Client: The target is a LysM domain-containing protein: MNLPMQFQGYCWPNNPYEITVQYTRAVQEQQQPGCRSVVQNMGRRCRVIAGKGIFLGAGCREQFDRLAALLEQGGEGLLTLPGEAPLRAVFASLKLTGESRPNQLGYSFQFYEVPSGRVAEGGGCYRVAREGETLWQVAMLCGVPVDELRVLNRVQWPNALPVGTRLVLP

The starting minibinder is: GPLSPEQRADAFRALEEAISEAMRENPDAESVTIRVKAPGFPRPIRLRVDYAEYPQDIMNRGIDLFEAQQ

In silico complex, binder last:
Amino acid sequence: MNLPMQFQGYCWPNNPYEITVQYTRAVQEQQQPGCRSVVQNMGRRCRVIAGKGIFLGAGCREQFDRLAALLEQGGEGLLTLPGEAPLRAVFASLKLTGESRPNQLGYSFQFYEVPSGRVAEGGGCYRVAREGETLWQVAMLCGVPVDELRVLNRVQWPNALPVGTRLVLP
Amino acid sequence: GPLSPEQRADAFRALEEAISEAMRENPDAESVTIRVKAPGFPRPIRLRVDYAEYPQDIMNRGIDLFEAQQ
């Protein structure tokens, strides 16, 4: 079973057909007279997530418009790639691709990973995408205590959340 | 000494799995103390997990304990 890609509570109705992840680190090369070049690591490793998809069906434009609204909010959020642990990312671009056809709309997108260890802006949400996913896994990803998630979402049994459960983040 | 990226990933995964399992087994607890064994490390670590603590602090403490074995 393919788990849905999701971002900030939006779940893709059908996953993008192409997803690429580029691992990147900022480096600087310094030149010195008569010496070898020196390469400096200037920042944290950040992933760039790009992809392409096609929305299908009568609601295809609605799905694209919902993604566009998420991008216009300008926010950092939780991105879950199919079969991967969630990561914090900024929705950076969304492009309509190809010719318009009845009940079919092609698109492409980019996300930039936010370095771990930073507190994400509040007010987001996360949907449980995998059986056996726990509040601990969500808490670790979001940088908040498990008890805060339990209280905010009124969860009495935090270790076994049904797939599709929507968790409000502080 | 400092952990290699592979060692850090192994320790991180072992911590995540052990903590998740402990919370599953103790849903009504306020904290648990667990032993975590990770591939490539000679000894398990002993880690207290407080449900009210920030997860990054718990994970950093666990990683530090594995690093101390190096």
């Amino acid at each position: 079973m393919n788990l849905p890609m999701q971002f900030q509570g939006y779940c893709w109705p059908n996953n993008p057909y192409e997803i690429t992840v580029q691992y990147t680190r900022a480096v600087q090369e310094q030149q010195q007279p008569g010496c070898r070049s020196v390469v400096q690591n200037m920042g944290r490793r950040c992933r760039v997530i790009a992809g392409k998809g096609i929305f299908l069906g009568a609601g295809c434009r609605e799905q694209f418009d919902r993604l566009a609204a998420l991008l216009e909010q300008g926010g950092e959020g939780l991105l879950t790639l199919p079969g991967e642990a969630p990561l914090r990312a900024v929705f950076a671009s969304l492009k309509l691709t190809g010719e318009s056809r009845p009940n079919q709309l092609g698109y492409s997108f980019q996300f930039y990973e936010v370095p771990s260890g930073r507190v994400a802006e509040g007010g987001g949400c996360y949907r449980v995408a995998r059986e056996g996913e726990t509040l601990w896994q969500v808490a670790m990803l979001c940088g908040v205590p498990v008890d805060e998630l339990r209280v905010l979402n009124r969860v009495q049994w935090p270790n076994a959340l049904p797939v599709g459960t929507r968790l409000v983040l502080p | 000494g400092p952990l290699s990226p592979e060692q850090r990933a192994d320790a991180f995964r072992a911590l995540e799995e052990a903590i998740s399992e402990a919370m599953r087994e103790n849903p009504d607890a306020e904290s648990v103390t667990i032993r975590v064994k990770a591939p490539g490390f000679p000894r398990p670590i002993r880690l207290r997990v407080d449900y009210a603590e920030y997860p990054q602090d718990i994970m950093n403490r666990g990683i530090d304990l594995f690093e101390a074995q190096q």

Consultant: Every structure and effect here is predicted, and none is measured.

Client: Does mutating the binder's glutamate 16 to glutamine, glutamate 53 to glutamine and proline 55 to valine improve binding?

Consultant: No, predicted binding is worse, so the starting design remains our template, the best so far. Its Pro55, in helix 2, nestles against target Trp136, Ala139, Met140 and Val144, while its Glu16 meets target Met140. The variant has no reliable placement, leaving its contacts unknown.

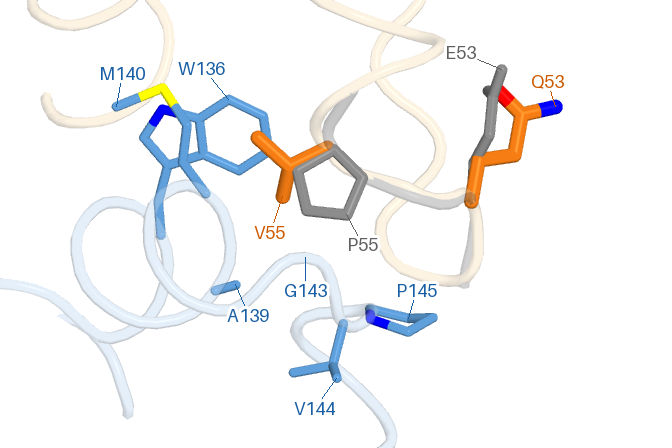
Proline 55 to valine and glutamate 53 to glutamine, overlaid on the template's pose, with old side chains gray, new ones orange, and target residues including Trp136 and Pro145 blue. Throughout, dashed lines are the polar contacts of just the one model drawn; the discussion ignores those that don't recur across predictions.

Client: Is serine 20 to phenylalanine, alanine 29 to proline and glutamate 53 to arginine better, worse or the same?

Consultant: Worse, as modelled, with no dependable pose. Ser20, in binder helix 1, hydrogen-bonds to target Thr134. Phenylalanine's side chain cannot, which may contribute.

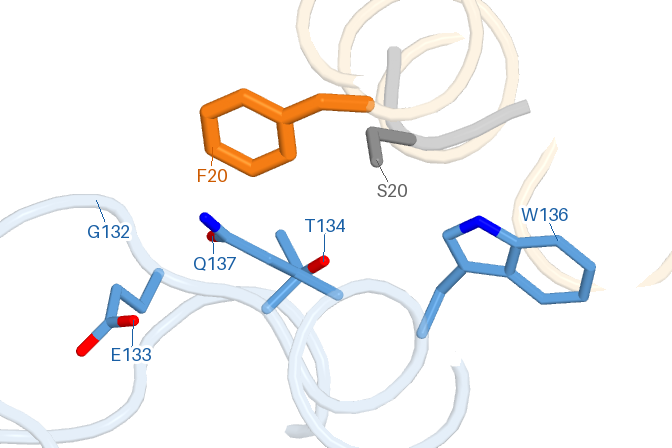
Serine 20 to phenylalanine, near target Thr134 and Gln137.

Client: Is phenylalanine 12 to methionine, tyrosine 51 to glutamine and tyrosine 54 to phenylalanine an upgrade?

Consultant: No, a predicted downgrade, with uncertain placement. Binder Phe12 rests on target Met140, and binder Tyr54 on target Pro145. The binder's loop residue Tyr51 forms backbone-to-backbone hydrogen bonds with target Val146 and Asp147. Glutamine could keep those, so the cause is unclear.

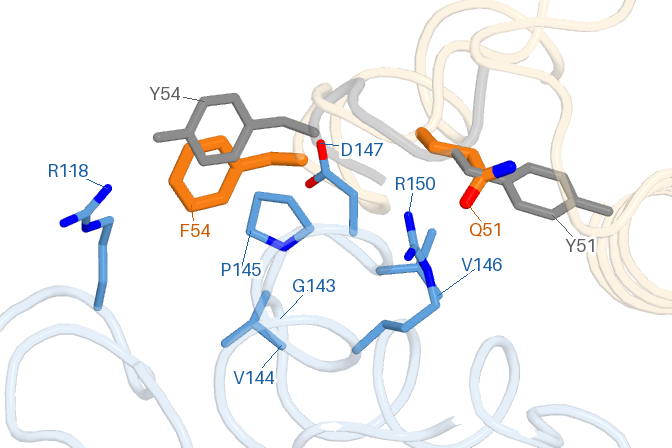
Tyrosine 51 to glutamine and tyrosine 54 to phenylalanine, near target Pro145 and Val146.

Client: Are tyrosine 54 to aspartate and glutamine 56 to leucine tolerated without losing affinity?

Consultant: No, predicted affinity falls, and no clear pose emerges. Binder Gln56 only grazes target Gly143, so replacing the ring against target Pro145 with a charge seems the likelier cost.

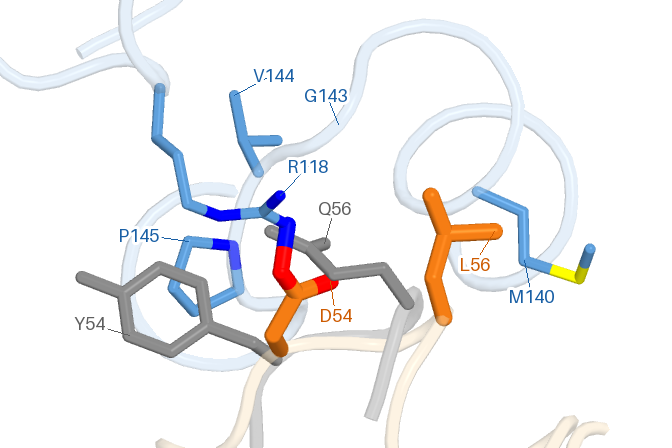
Tyrosine 54 to aspartate and glutamine 56 to leucine, near target Gly143 and Pro145.

Client: Do glutamate 53 to phenylalanine and tyrosine 54 to alanine strengthen binding?

Consultant: No, computed binding weakens, and the new contacts are unresolved. Alanine probably cannot cover target Pro145 as tyrosine does, and a ring next door apparently fails to compensate.

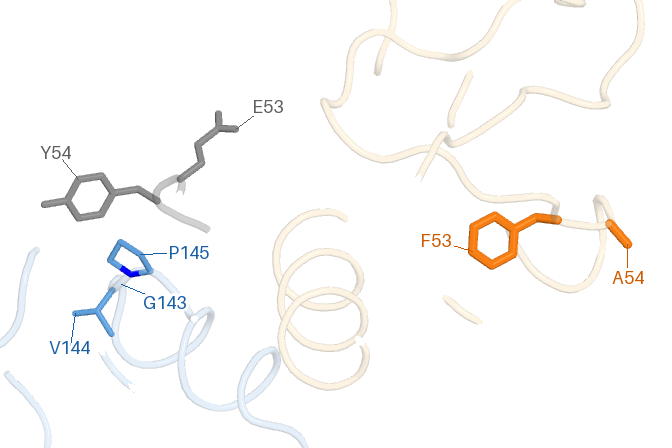
Tyrosine 54 to alanine and glutamate 53 to phenylalanine, overlaid on the template's pose near target Pro145.

Client: How does alanine 29 to tryptophan, tyrosine 54 to valine and methionine 59 to isoleucine compare with the template?

Consultant: It is predicted worse, without a settled pose. Met59, in binder helix 2, lies against target Trp136 and Met140, where branched isoleucine may fit poorly. The ring at binder position 54 also disappears again.

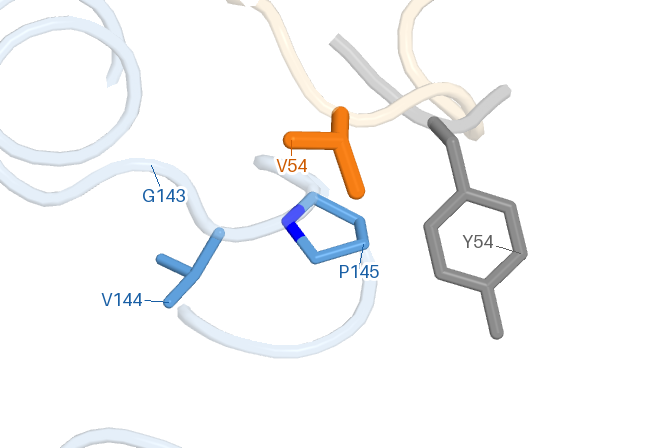
Tyrosine 54 to valine, near target Val144 and Pro145.

Client: Is glutamate 53 to arginine with isoleucine 58 to arginine an upgrade?

Consultant: No, a modelled downgrade. Binder Ile58 gives target Trp136 a nonpolar neighbor. A long, charged replacement may suit it less, though there is no trustworthy pose to check.

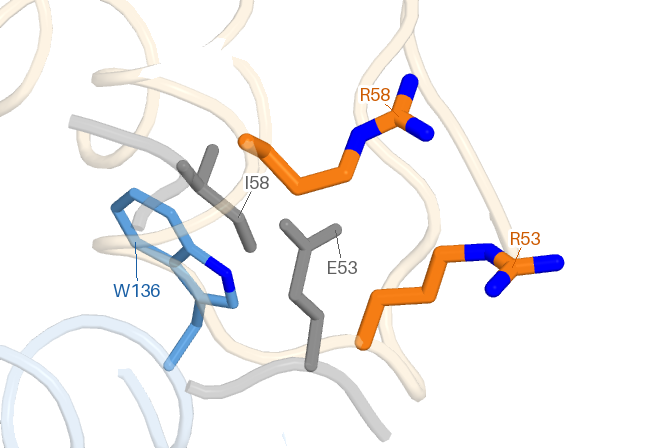
Glutamate 53 to arginine and isoleucine 58 to arginine, with target Trp136.

Client: Does affinity survive phenylalanine 12 to leucine, glutamine 56 to histidine and isoleucine 58 to proline?

Consultant: No, expected affinity drops, and placement is doubtful. Proline may distort binder helix 2 beside target Trp136, while leucine offers target Met140 less surface than phenylalanine.

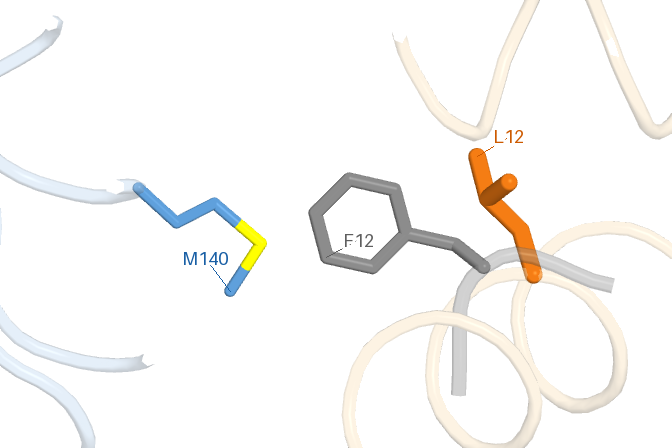
Phenylalanine 12 to leucine, overlaid on the template's pose near target Met140.

Client: Do glutamate 53 to aspartate and proline 55 to glutamate help binding?

Consultant: No, predicted binding declines, with no convincing pose. Glutamate would bring charge into the nonpolar patch around target Ala139 and Val144 that proline covers, a plausible penalty.

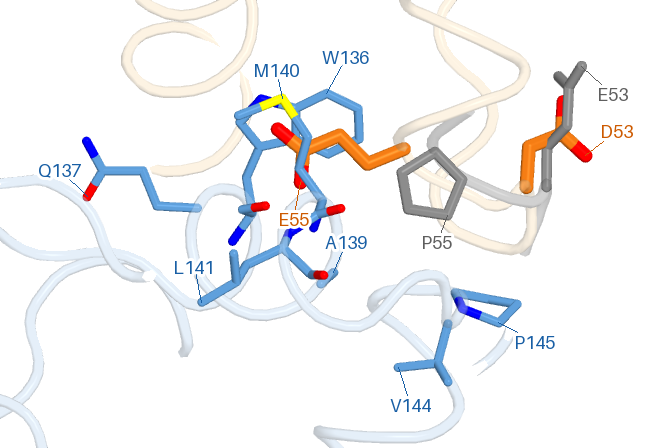
Proline 55 to glutamate and glutamate 53 to aspartate, overlaid on the template's pose near target Met140 and Pro145.

Client: Is glutamate 16 to proline, isoleucine 58 to leucine and methionine 59 to alanine better, worse or the same?

Consultant: Worse in prediction, with the new contacts undetermined. Proline could disrupt binder helix 1, and alanine lacks methionine's reach toward target Trp136 and Met140.

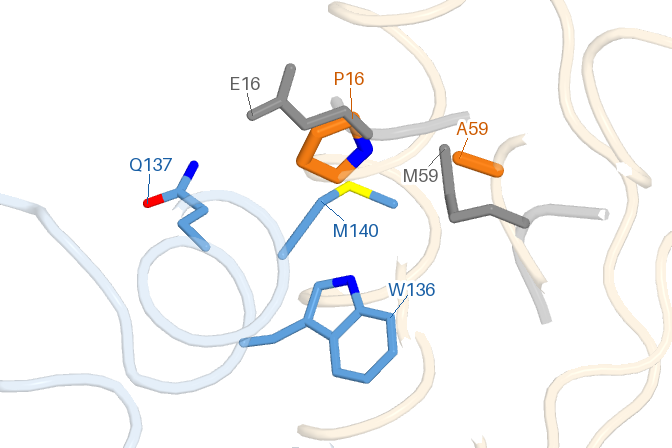
Glutamate 16 to proline and methionine 59 to alanine, near target Trp136 and Met140.

Client: Would proline 55 to leucine with methionine 59 to valine upgrade the template?

Consultant: No, it is a computed downgrade and cannot be placed reliably. Both original residues touch target Trp136 and Met140. Both replacements are nonpolar too, suggesting that shape matters here.

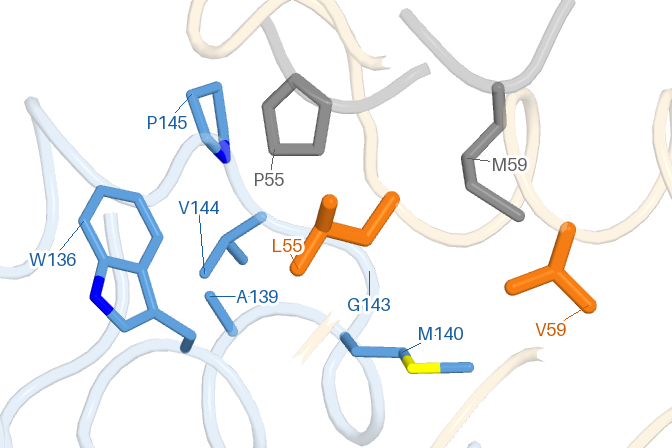
Proline 55 to leucine and methionine 59 to valine, near target Trp136 and Met140.

Client: Are glutamate 16 to tyrosine and serine 20 to aspartate tolerated?

Consultant: Yes, and predicted affinity even improves greatly, making this the template. Where binder Glu16 leans only on target Met140, Tyr16 also lies against target Trp136 and Gln137, with a backbone-involving hydrogen bond to Trp136. Binder Asp20 keeps serine's bond to target Thr134, adds one to Gln137 and touches Trp136, although binder Ile58 loses that tryptophan.

A broad ring plausibly covers more surface, while a carboxylate can accept several hydrogen bonds. This step cannot separate their contributions.

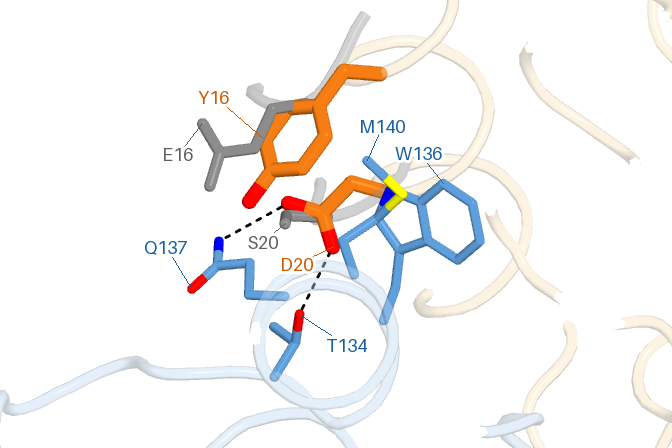
Glutamate 16 to tyrosine and serine 20 to aspartate, near target Thr134, Trp136, Gln137 and Met140.

Client: Do isoleucine 34 to leucine, arginine 35 to alanine and alanine 52 to serine improve binding?

Consultant: No, predicted binding stays about the same, so the template stands. Binder strand positions 34 and 35 have no lasting target contact, and residue 52 skims target Pro145 and Asp147 either way. Contacts appear elsewhere, including a salt bridge from binder Asp28 to target Arg150, without evident benefit.

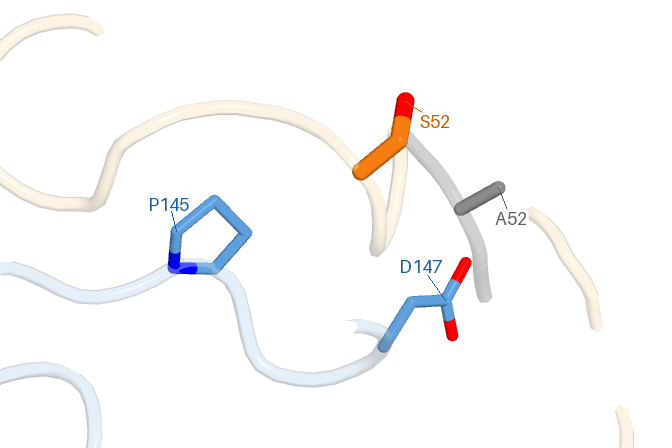
Alanine 52 to serine, near target Pro145 and Asp147.

Client: Is alanine 29 to proline with methionine 59 to phenylalanine better, worse or the same?

Consultant: About the same, as modelled, and neither is kept. Binder Phe59 retains methionine's partners, target Trp136 and Met140. The pose shifts: binder Tyr16 loses target Trp136 and Gln137, while binder Phe12 and Tyr51 settle against target Glu84 and Val146, respectively. These changes may cancel.

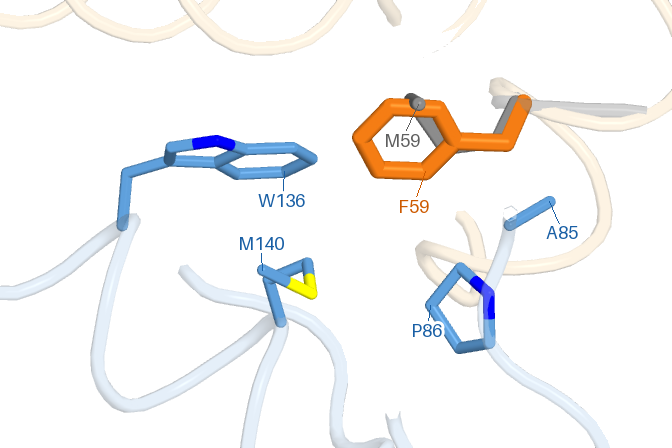
Methionine 59 to phenylalanine near target Trp136 and Met140, with the old binder overlaid on the new pose.

Client: Is tyrosine 16 to glutamine, alanine 29 to tryptophan and glutamate 53 to arginine an upgrade?

Consultant: No, a predicted downgrade, leaving the template unchanged. Binder Gln16 keeps target Gln137 but loses Trp136 and Met140. Binder Asp20 also loses target Trp136, and binder Pro27 its hydrogen bond to target Arg150. Those losses seem to outweigh the new loop tryptophan's contacts with target Val146, Arg150 and Pro158.

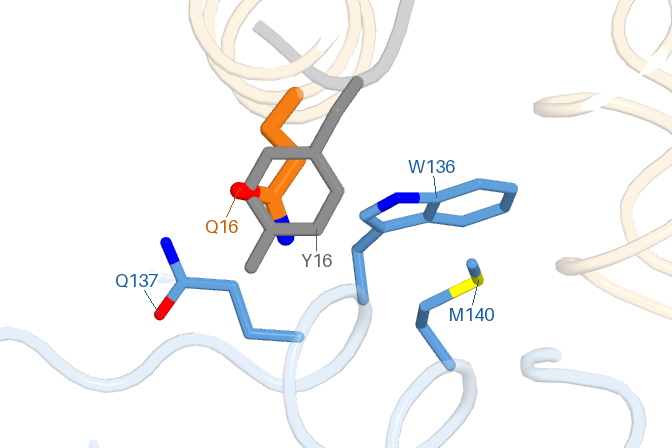
Tyrosine 16 to glutamine, near target Trp136, Gln137 and Met140.

Client: Are phenylalanine 12 to tyrosine, glutamate 17 to aspartate and tyrosine 51 to phenylalanine tolerated without losing affinity?

Consultant: Yes, and predicted affinity rises greatly, so all three mutations are kept. Binder Phe51 preserves the backbone bonds to target Val146 and Asp147 and now presses against Val146. Binder Tyr12 loses the contact with target Met140, and binder residue 17 has no steady contact before or after.

Elsewhere, binder Met23 gains target Leu135 and Pro158, and binder Asp20 fits against target Gln137. Closer overall packing may explain the gain, but no single mutation can be credited.

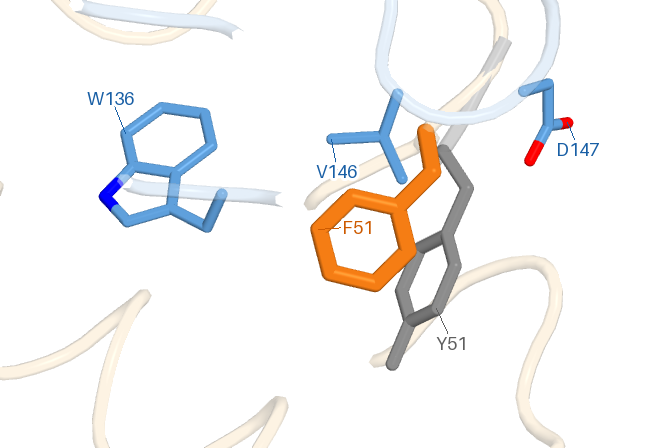
Tyrosine 51 to phenylalanine near target Trp136, Val146 and Asp147, with the old binder overlaid on the new pose.

Client: Which design is best overall?

Consultant: This last one, predicted to bind far better than the start. It carries Tyr12, Tyr16, Asp17, Asp20 and Phe51: GPLSPEQRADAYRALYDAIDEAMRENPDAESVTIRVKAPGFPRPIRLRVDFAEYPQDIMNRGIDLFEAQQ

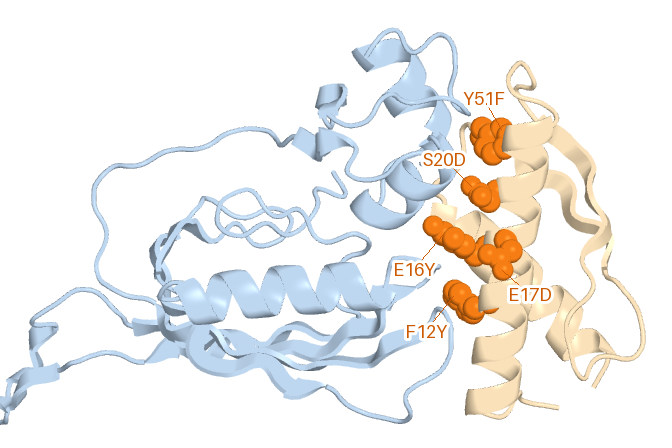
The final complex, with the target pale blue, the binder pale orange and side chains differing from the start as orange spheres.

Client: What does this target want from a binder?

Consultant: The predictions favor aromatic and nonpolar cover around target Trp136 and Met140, supplied by binder Tyr16, Ile19, Met23, Pro55 and Met59, with phenylalanine apparently acceptable at 59. They favor a small hydrogen-bond acceptor at binder position 20, facing target Thr134 and Gln137, and rings at binder positions 51 and 54, against target Val146 and Pro145. Backbone bonds from binder Phe51 and a salt bridge between binder Asp28 and target Arg150 add polar support.

They disfavor new prolines within the binder's helices, charge at 55 or 58, replacing Pro55, short or branched residues at 59, and removing the rings at 16 or 54. Since every step combines mutations, each preference remains an inference.